Side-chain preferences of a minibinder against a Shewanella metal-binding protein

The target is a metal-binding protein from Shewanella, or possibly one domain of it. Its site is formed mainly by loops, with contributions from helices and strands.

Target sequence: MDSHRVLAGNGFHTSKEGETTAQVHSLVVYKDPNCGCCGKWIDYMNNHGFDAKAHDTEQLSSLKQAKGVPANVQSCHTAISSQGFVFEGHIPATYVHQFLNDTPPGAIGLAVPAMPVGSPGMEYGDQFRPYQVLLLNKDGSRSVYGEVNSLEESVL

The starting design is a helical minibinder of 65 residues: DERLFFEFFTFVYDVAVEGGYLSRRELQKKFDRLQKYAEYVKKSDDKDLKFSYRQAKAALEELLQ

Backbone model:
């Protein structure tokens, strides 16, 4: 009987042996409907190996409180991974990849407070303010996870 | 104004990082400085600038409680 009907092009790129599909990390990015820099960060993340989707909400403060984001590290958007980790603000993709690939024990996620100029989605010419990526822990502690000291580092 | 854009967002970032270590008097000075950006923010069409101003104001008000 005919068994040769092979369908290509159903959105999966076929390869010979290594059929292991690179796992794309999914992010739901909660933001105010009027946040332009949030949209830029989402586009940036989608160009750096993520599947990031916007979710507009008027209840962003309540979400941040529920997820344990301290008031003084907050930014314009809160991304939640499929595993439930929190990524607050304009974090370089390389740090989100690093965190998801080797999650520190007791961590809830990462944060970049506010919107420092030159962070992903906050580009303004050649201007740059050095900033820190903070590790957020379940016990309420936080520490420096990484330091970003140039535009080149910022967009990795 | 390009310089004012950088100055404002740098100020907001510095407040977020340092705010937990500031005295009430120092926090009040930061709040008063933030208020001086109000006219710049009002005249701008930049929605991110307006959002950041409101968020910084709310954060300082919470710390001043």
């Amino acid at each position: 009987m005919d068994s040769h009907r092979v369908l290509a092009g159903n959105g999966f790129h076929t390869s010979k042996e290594g059929e292991t599909t690179a796992q794309v990390h999914s992010l739901v990015v909660y933001k105010d409907p009027n946040c332009g820099c949030c949209g830029k960060w989402i586009d940036y993340m989608n160009n750096h190996g993520f599947d990031a989707k916007a979710h507009d909400t008027e209840q962003l403060s309540s979400l941040k409180q529920a997820k344990g984001v301290p008031a003084n590290v907050q930014s314009c958007h809160t991304a939640i991974s499929s595993q439930g980790f929190v990524f607050e603000g304009h974090i370089p993709a390389t740090y989100v990849h690093q965190f998801l690939n080797d999650t520190p024990p007791g961590a809830i996620g990462l944060a970049v407070p506010a919107m420092p100029v030159g962070s992903p989605g906050m580009e303004y010419g050649d201007q740059f303010r050095p900033y820190q990526v903070l590790l957020l822990n379940k016990d309420g502690s936080r520490s420096v996870y990484g330091e970003v000291n140039s535009l080149e580092e910022s967009v990795l | 104004d390009e310089r004012l854009f950088f100055e404002f967002f740098t100020f907001v970032y510095d407040v977020a990082v340092e705010g937990g270590y500031l005295s009430r008097r120092e926090l009040q000075k930061k709040f008063d400085r933030l208020q001086k950006y109000a006219e710049y923010v009002k005249k701008s069409d930049d929605k991110d600038l307006k959002f950041s101003y409101r968020q910084a104001k709310a954060a300082l008000e919470e710390l001043l409680q």

All structures and binding effects are computed, not measured. The binder meets the target through helices 1 and 3, and each round edits the incumbent, the best design so far.

Round 1 evaluates F6L, D14N and E62R, which together hurt predicted binding. In helix 1, Phe6 lies against the target's Val117, Gln127, Phe128 and Arg129, whereas leucine keeps only Val117. Asn14 loses the aspartate's salt bridge to target Arg129. Arg62 in helix 3 gains a hydrogen bond to target Gln74, but the binder shifts, and the effects cannot be separated.

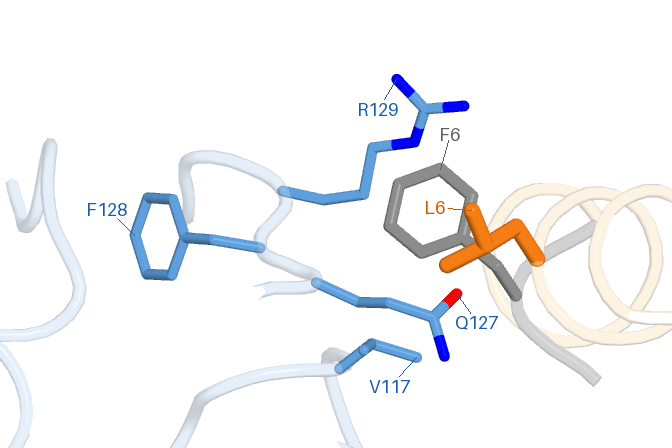
F6L, with the old side chain gray, the new one orange, and target Val117, Gln127, Phe128 and Arg129 blue. In every panel, a dashed line is a polar contact in that particular model; the text counts only contacts that most of the models share.

In round 2, F6I makes the design bind worse in the model. Isoleucine retains only target Gln127, suggesting that a short, branched side chain cannot span the loop surface that the ring covers.

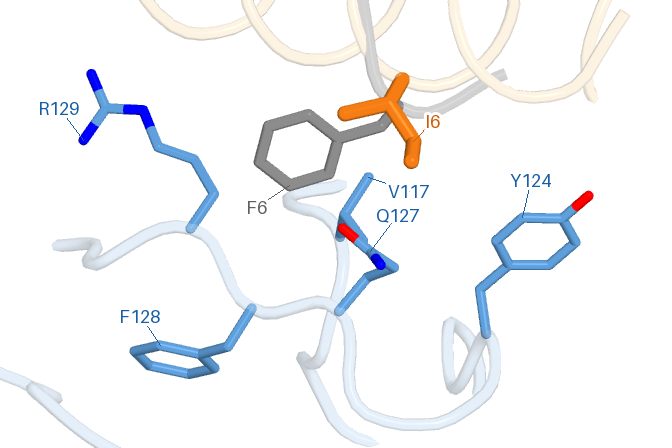
F6I beside target Val117, Tyr124, Gln127, Phe128 and Arg129.

Relative to the incumbent, V17M in round 3 makes the predicted interaction stronger. Valine at this helix 1 position reaches only target Pro113, while the longer, flexible methionine extends to the strand residues Gln132 and Leu134, probably burying more nonpolar surface. The edit is carried forward.

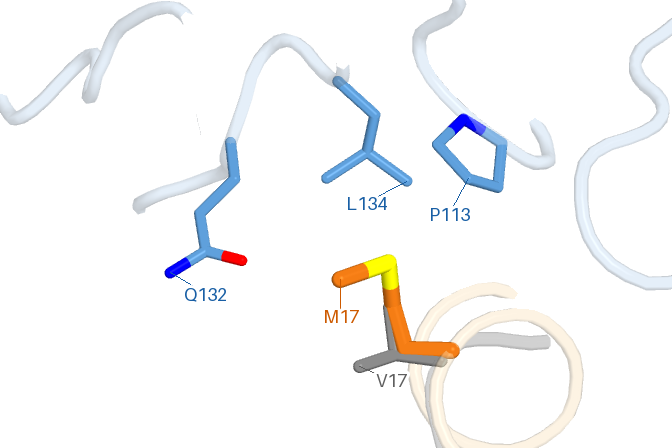
V17M beside target Pro113, Gln132 and Leu134.

Round 4 applies F6L alone, weakening the predicted association. Leucine again keeps only target Val117, and the binder's Glu2 and Asp48 lose packing against target Tyr124 and Gly36, respectively. Hydrophobicity alone seems insufficient at position 6.

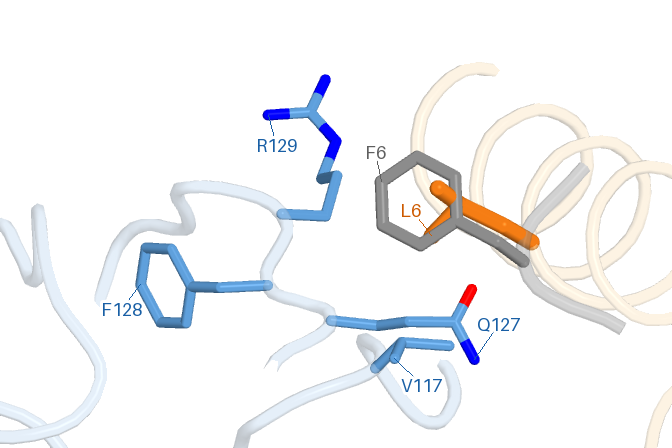
F6L beside target Val117, Gln127, Phe128 and Arg129.

Round 5 tests F6W, F9L and G20N in helix 1, which greatly hurt computed binding. The bulkier Trp6 loses target Phe128 and Arg129, while Leu9 keeps target Val117 but gives up Met115 and Met122, whose sulfur-containing side chains generally suit an aromatic partner. A hydrogen bond from Asn20 to target Asn72 does not compensate.

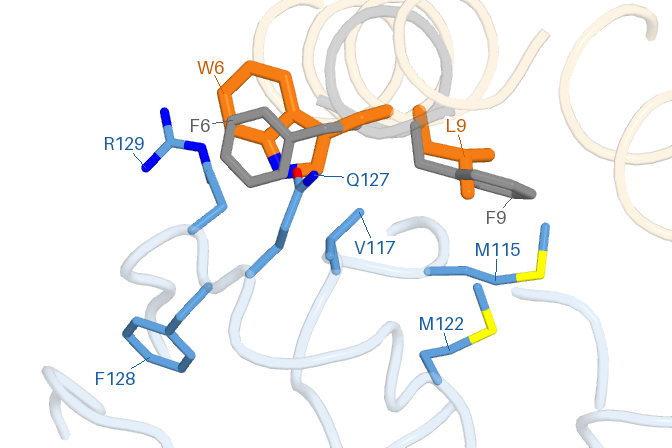
F6W and F9L among target Met115, Val117, Met122, Gln127, Phe128 and Arg129.

With E2M, D48P and F51Y in round 6, the design is predicted to bind far worse. In helix 3, Asp48 hydrogen bonds to the backbone of target Gly36 and Cys37, which proline's side chain cannot do. Met2 in helix 1 leaves target Tyr124, while Tyr51 adds target Asp32 and Cys35 to its contact with Cys76. The lost hydrogen bonds are a plausible cause, though not isolated.

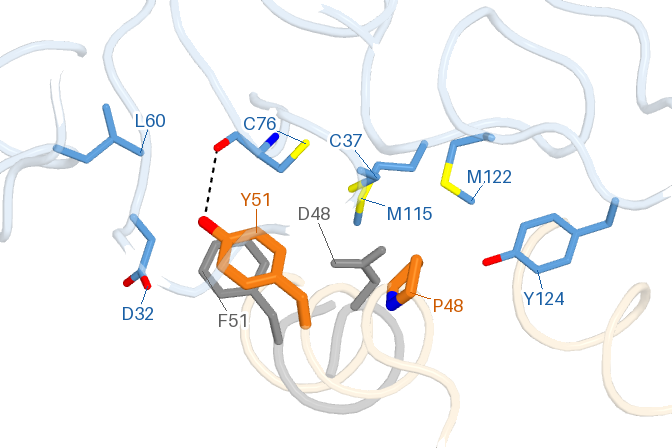
D48P and F51Y near target Asp32, Cys37, Cys76 and Met122.

In round 7, M17L and G20A make the modelled interaction weaker than the incumbent's. Leu17 forms a backbone hydrogen bond with target Arg142 but gives up packing against Pro113, Gln132 and Leu134. Ala20, like glycine, only grazes target Asn72, so losing methionine is the likelier cause.

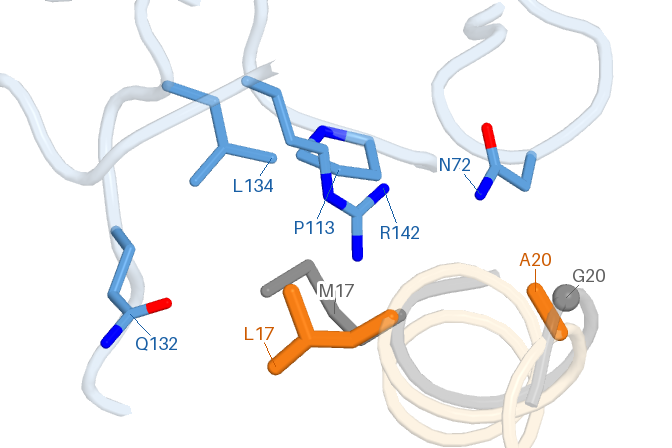
M17L and G20A near target Asn72, Pro113, Gln132, Leu134 and Arg142.

V12I and M17V in round 8 weaken the predicted association. Position 12 in helix 1 stays at the margin of target Ala114, while Val17 loses target Gln132 and Leu134. This agrees with round 3, where methionine's reach appears useful.

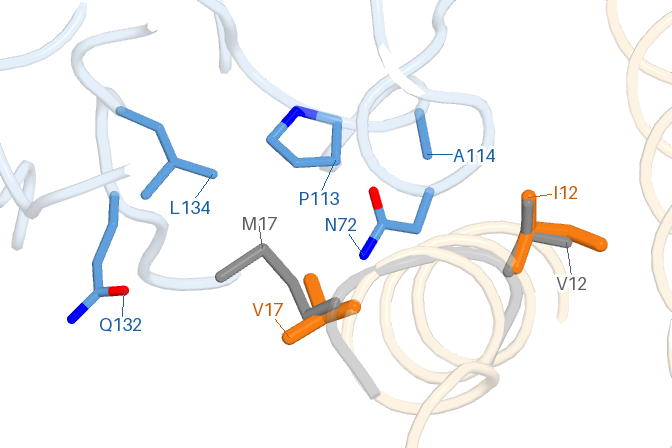
M17V and V12I near target Pro113, Ala114, Gln132 and Leu134.

Round 9 evaluates Q55I in helix 3, which hurts predicted binding. Glutamine hydrogen bonds to the backbone of target Ser75. Isoleucine merely rests against that residue, apparently too little to repay the lost bond.

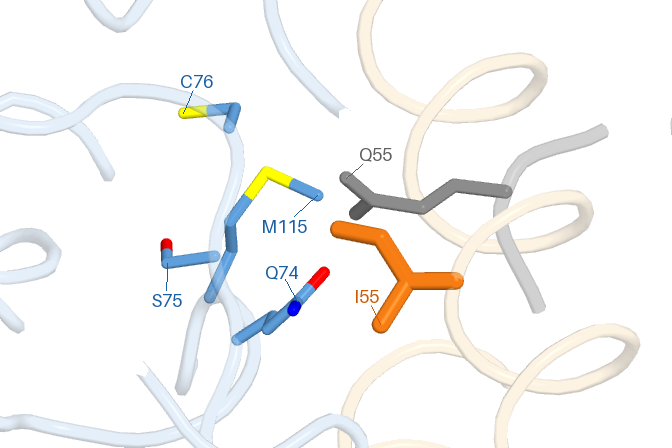
Q55I beside target Gln74, Ser75, Cys76 and Met115.

In round 10, A16F and G20E make the design bind better in the model. Both helix 1 positions previously only skim the target. Phe16 now settles against target Asn72, Pro113 and Ala114, and Glu20 hydrogen bonds to Asn72 and forms a salt bridge with target Arg142. Either the added packing or the polar pairing could explain the gain, and both edits enter the incumbent.

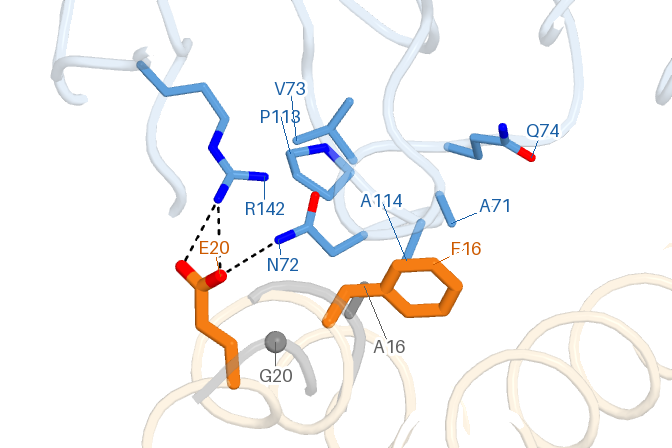
A16F and G20E near target Asn72, Pro113, Ala114 and Arg142.

T10D in round 11 makes the predicted interaction far weaker. Thr10 in helix 1 lies against target Arg129, and aspartate keeps that contact and adds a salt bridge. However, the binder's Glu2, Phe5 and Phe6 lose target Tyr124, Val117 and Phe128, respectively. Since the binder's Asp14 already pairs with this arginine, another carboxylate may disturb nearby packing for little return.

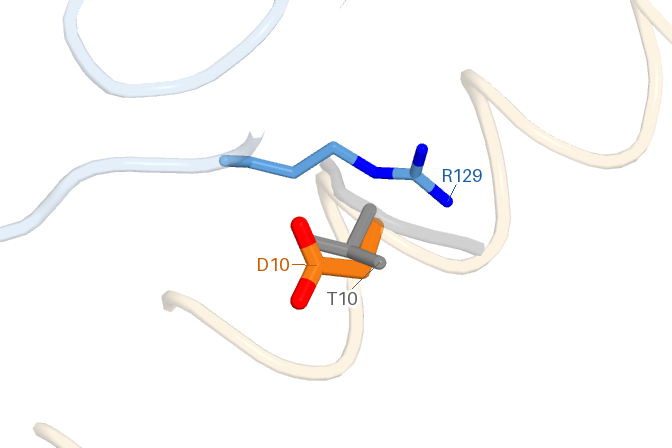
T10D beside target Arg129.

Relative to the incumbent, E20M, Q55L and E62R in round 12 strengthen the computed association. Met20 surrenders the glutamate's hydrogen bond and salt bridge. Leu55 loses the hydrogen bond to target Ser75 but, unlike the earlier isoleucine, also reaches Gln74 and Met115, and Arg62 closes onto target Ala71. Elsewhere, Phe16 exchanges target Ala114 for Gln74 and a backbone hydrogen bond with Arg142, and Phe51 gains target Leu60. Broader packing may outweigh the lost polar bonds, and all three edits are kept, their separate contributions unknown.

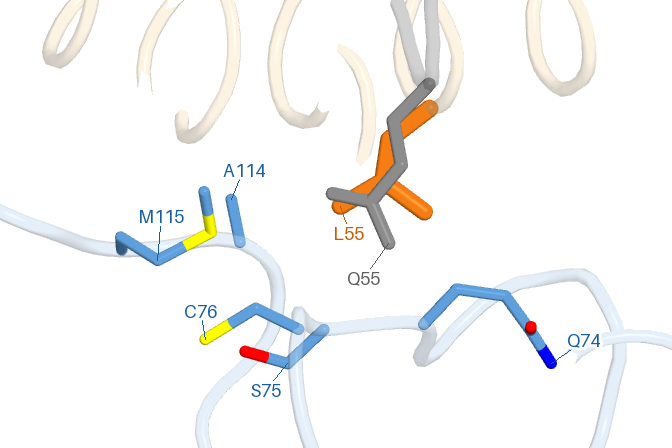
Q55L beside target Gln74, Ser75, Cys76, Ala114 and Met115.

Round 13 tests F5Y, Y13L and D14S in helix 1, which severely hurt predicted binding. Tyr13 sits among target Pro113, Pro116, Arg129 and Tyr131 and hydrogen bonds to the Gln132 backbone. Leucine, lacking both ring and hydroxyl, meets only target Ala114 and Pro116. Ser14 forfeits the salt bridge to target Arg129, and these losses probably outweigh Tyr5's added contact with target Val117.

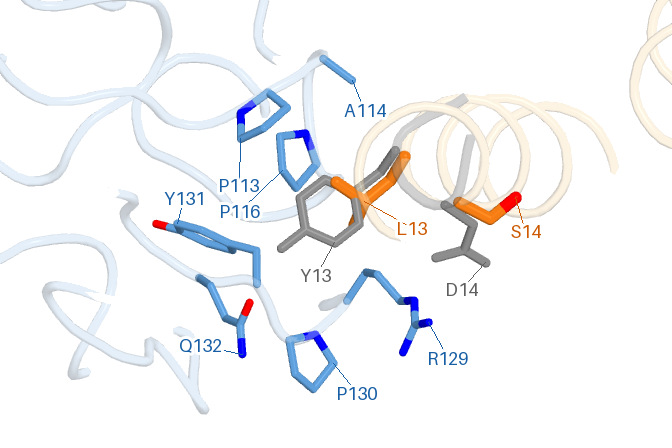
Y13L and D14S near target Pro113, Pro116, Arg129, Tyr131 and Gln132.

With K47Q, D48P and F51E in round 14, the design is expected to bind far worse. Along helix 3, Gln47 loosens from target Asn34, Pro48 loses the hydrogen bonds to target Gly36 and Cys37, and Glu51 leaves target Leu60 and puts a charge against Cys76 and Met115. The binder shifts, and any of these edits could contribute.

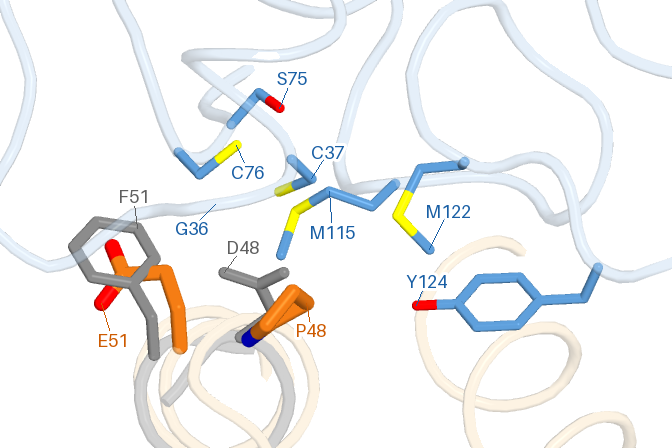
D48P and F51E near target Gly36, Cys37, Cys76 and Met115.

In round 15, F5M and A59Q make the predicted interaction neither clearly stronger nor weaker. Methionine preserves the ring's contact with target Tyr124, while Gln59 in helix 3 only brushes target Ala71 and Asn72. Gains and losses elsewhere seem to balance, and the incumbent stands.

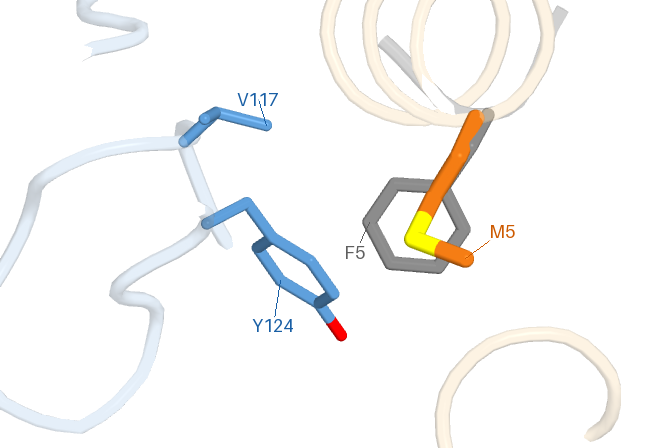
F5M beside target Val117 and Tyr124.

L4R and D48P in round 16 greatly weaken the modelled association. Position 4 in helix 1 has no lasting target contact with either side chain, whereas Pro48 still touches target Cys37 but again lacks the hydrogen bonds to it and Gly36. This points to position 48, although an effect of Arg4 on the fold cannot be excluded.

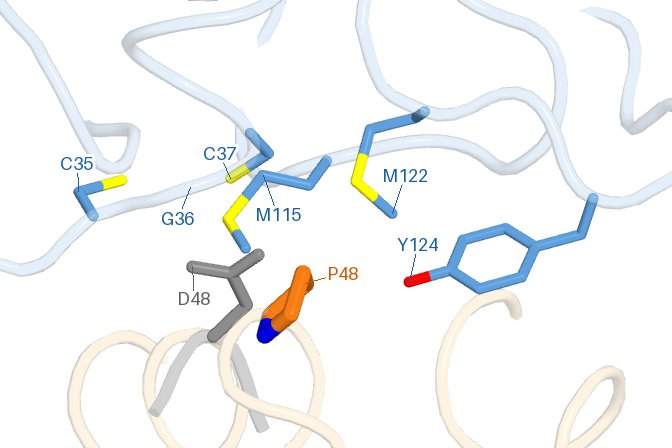
D48P beside target Cys35, Gly36 and Cys37.

Round 17 evaluates E2R, F6Y and R54Y, which hurt predicted binding. Arg2 gains packing with target Tyr124, a salt bridge with Asp126 and a backbone hydrogen bond with Gln127, while position 54 in helix 3 remains unengaged. Tyr6 loses target Phe128, so its hydroxyl may fit poorly, though that edit is not isolated.

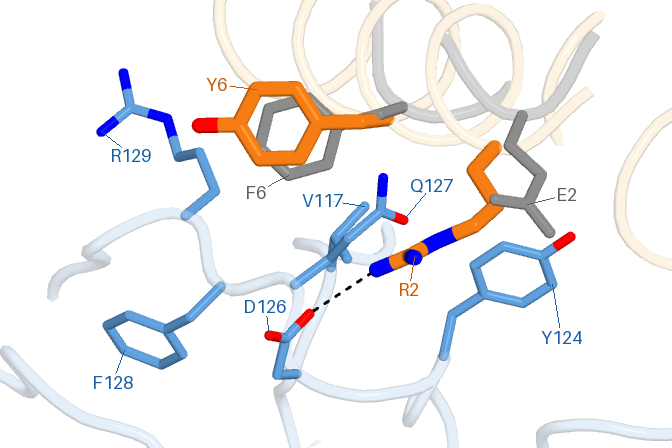
F6Y and E2R near target Tyr124, Asp126, Gln127 and Phe128.

In round 18, F6I and F16K make the design bind far worse in the model. Ile6 loses target Phe128 and Arg129. Lys16 hydrogen bonds to the backbone of target Ala71 but gives up Gln74, Pro113 and the bond with Arg142. The drop exceeds that for F6I alone in an earlier incumbent, suggesting that the ring at position 16 also matters.

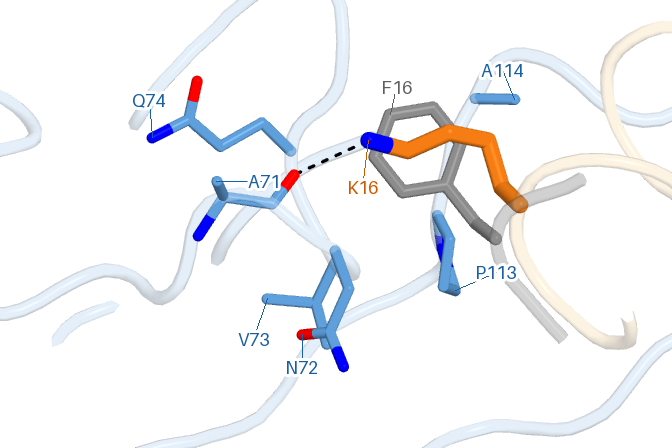
F16K beside target Ala71, Asn72, Gln74, Pro113 and Ala114.

The best design is that of round 12, which differs from the start by A16F, V17M, G20M, Q55L and E62R and is predicted to bind far better, with a confidently modelled interface.

Final sequence: DERLFFEFFTFVYDVFMEGMYLSRRELQKKFDRLQKYAEYVKKSDDKDLKFSYRLAKAALERLLQ

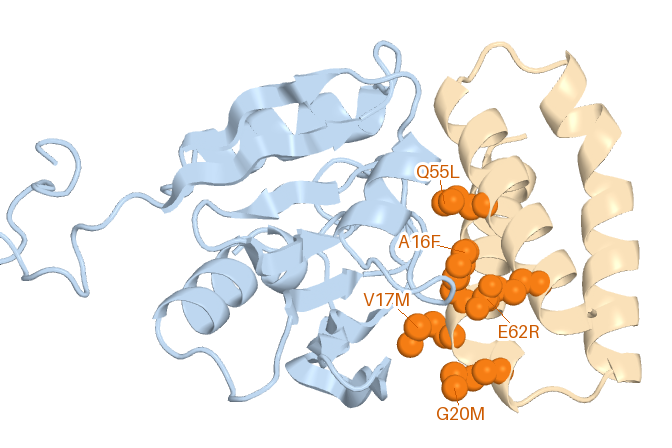
The final complex, with the target pale blue, the binder pale orange and the side chains that differ from the start as orange spheres.

The predictions favor an aromatic face on binder helix 1. Position 6 prefers phenylalanine against target Val117 and the loop from Gln127 to Arg129, and position 17 prefers methionine, long enough to reach target Leu134. Both preferences rest on single edits. Combined edits also support Phe9 against the target's methionines, Tyr13 and Phe16 around target Pro113, and Asp14 paired with target Arg129. On helix 3, they support Asp48 bonded to the backbone of target Gly36 and Cys37, Phe51 against target Leu60 and Cys76, and Leu55 reaching target Met115, alongside Arg62. Binder positions 5 and 20 appear more tolerant.

The predictions disfavor smaller aliphatic residues in place of the central rings, aspartate at binder position 10, proline at 48 and isoleucine at 55. They also caution against adding a hydrogen bond or salt bridge at the expense of established packing.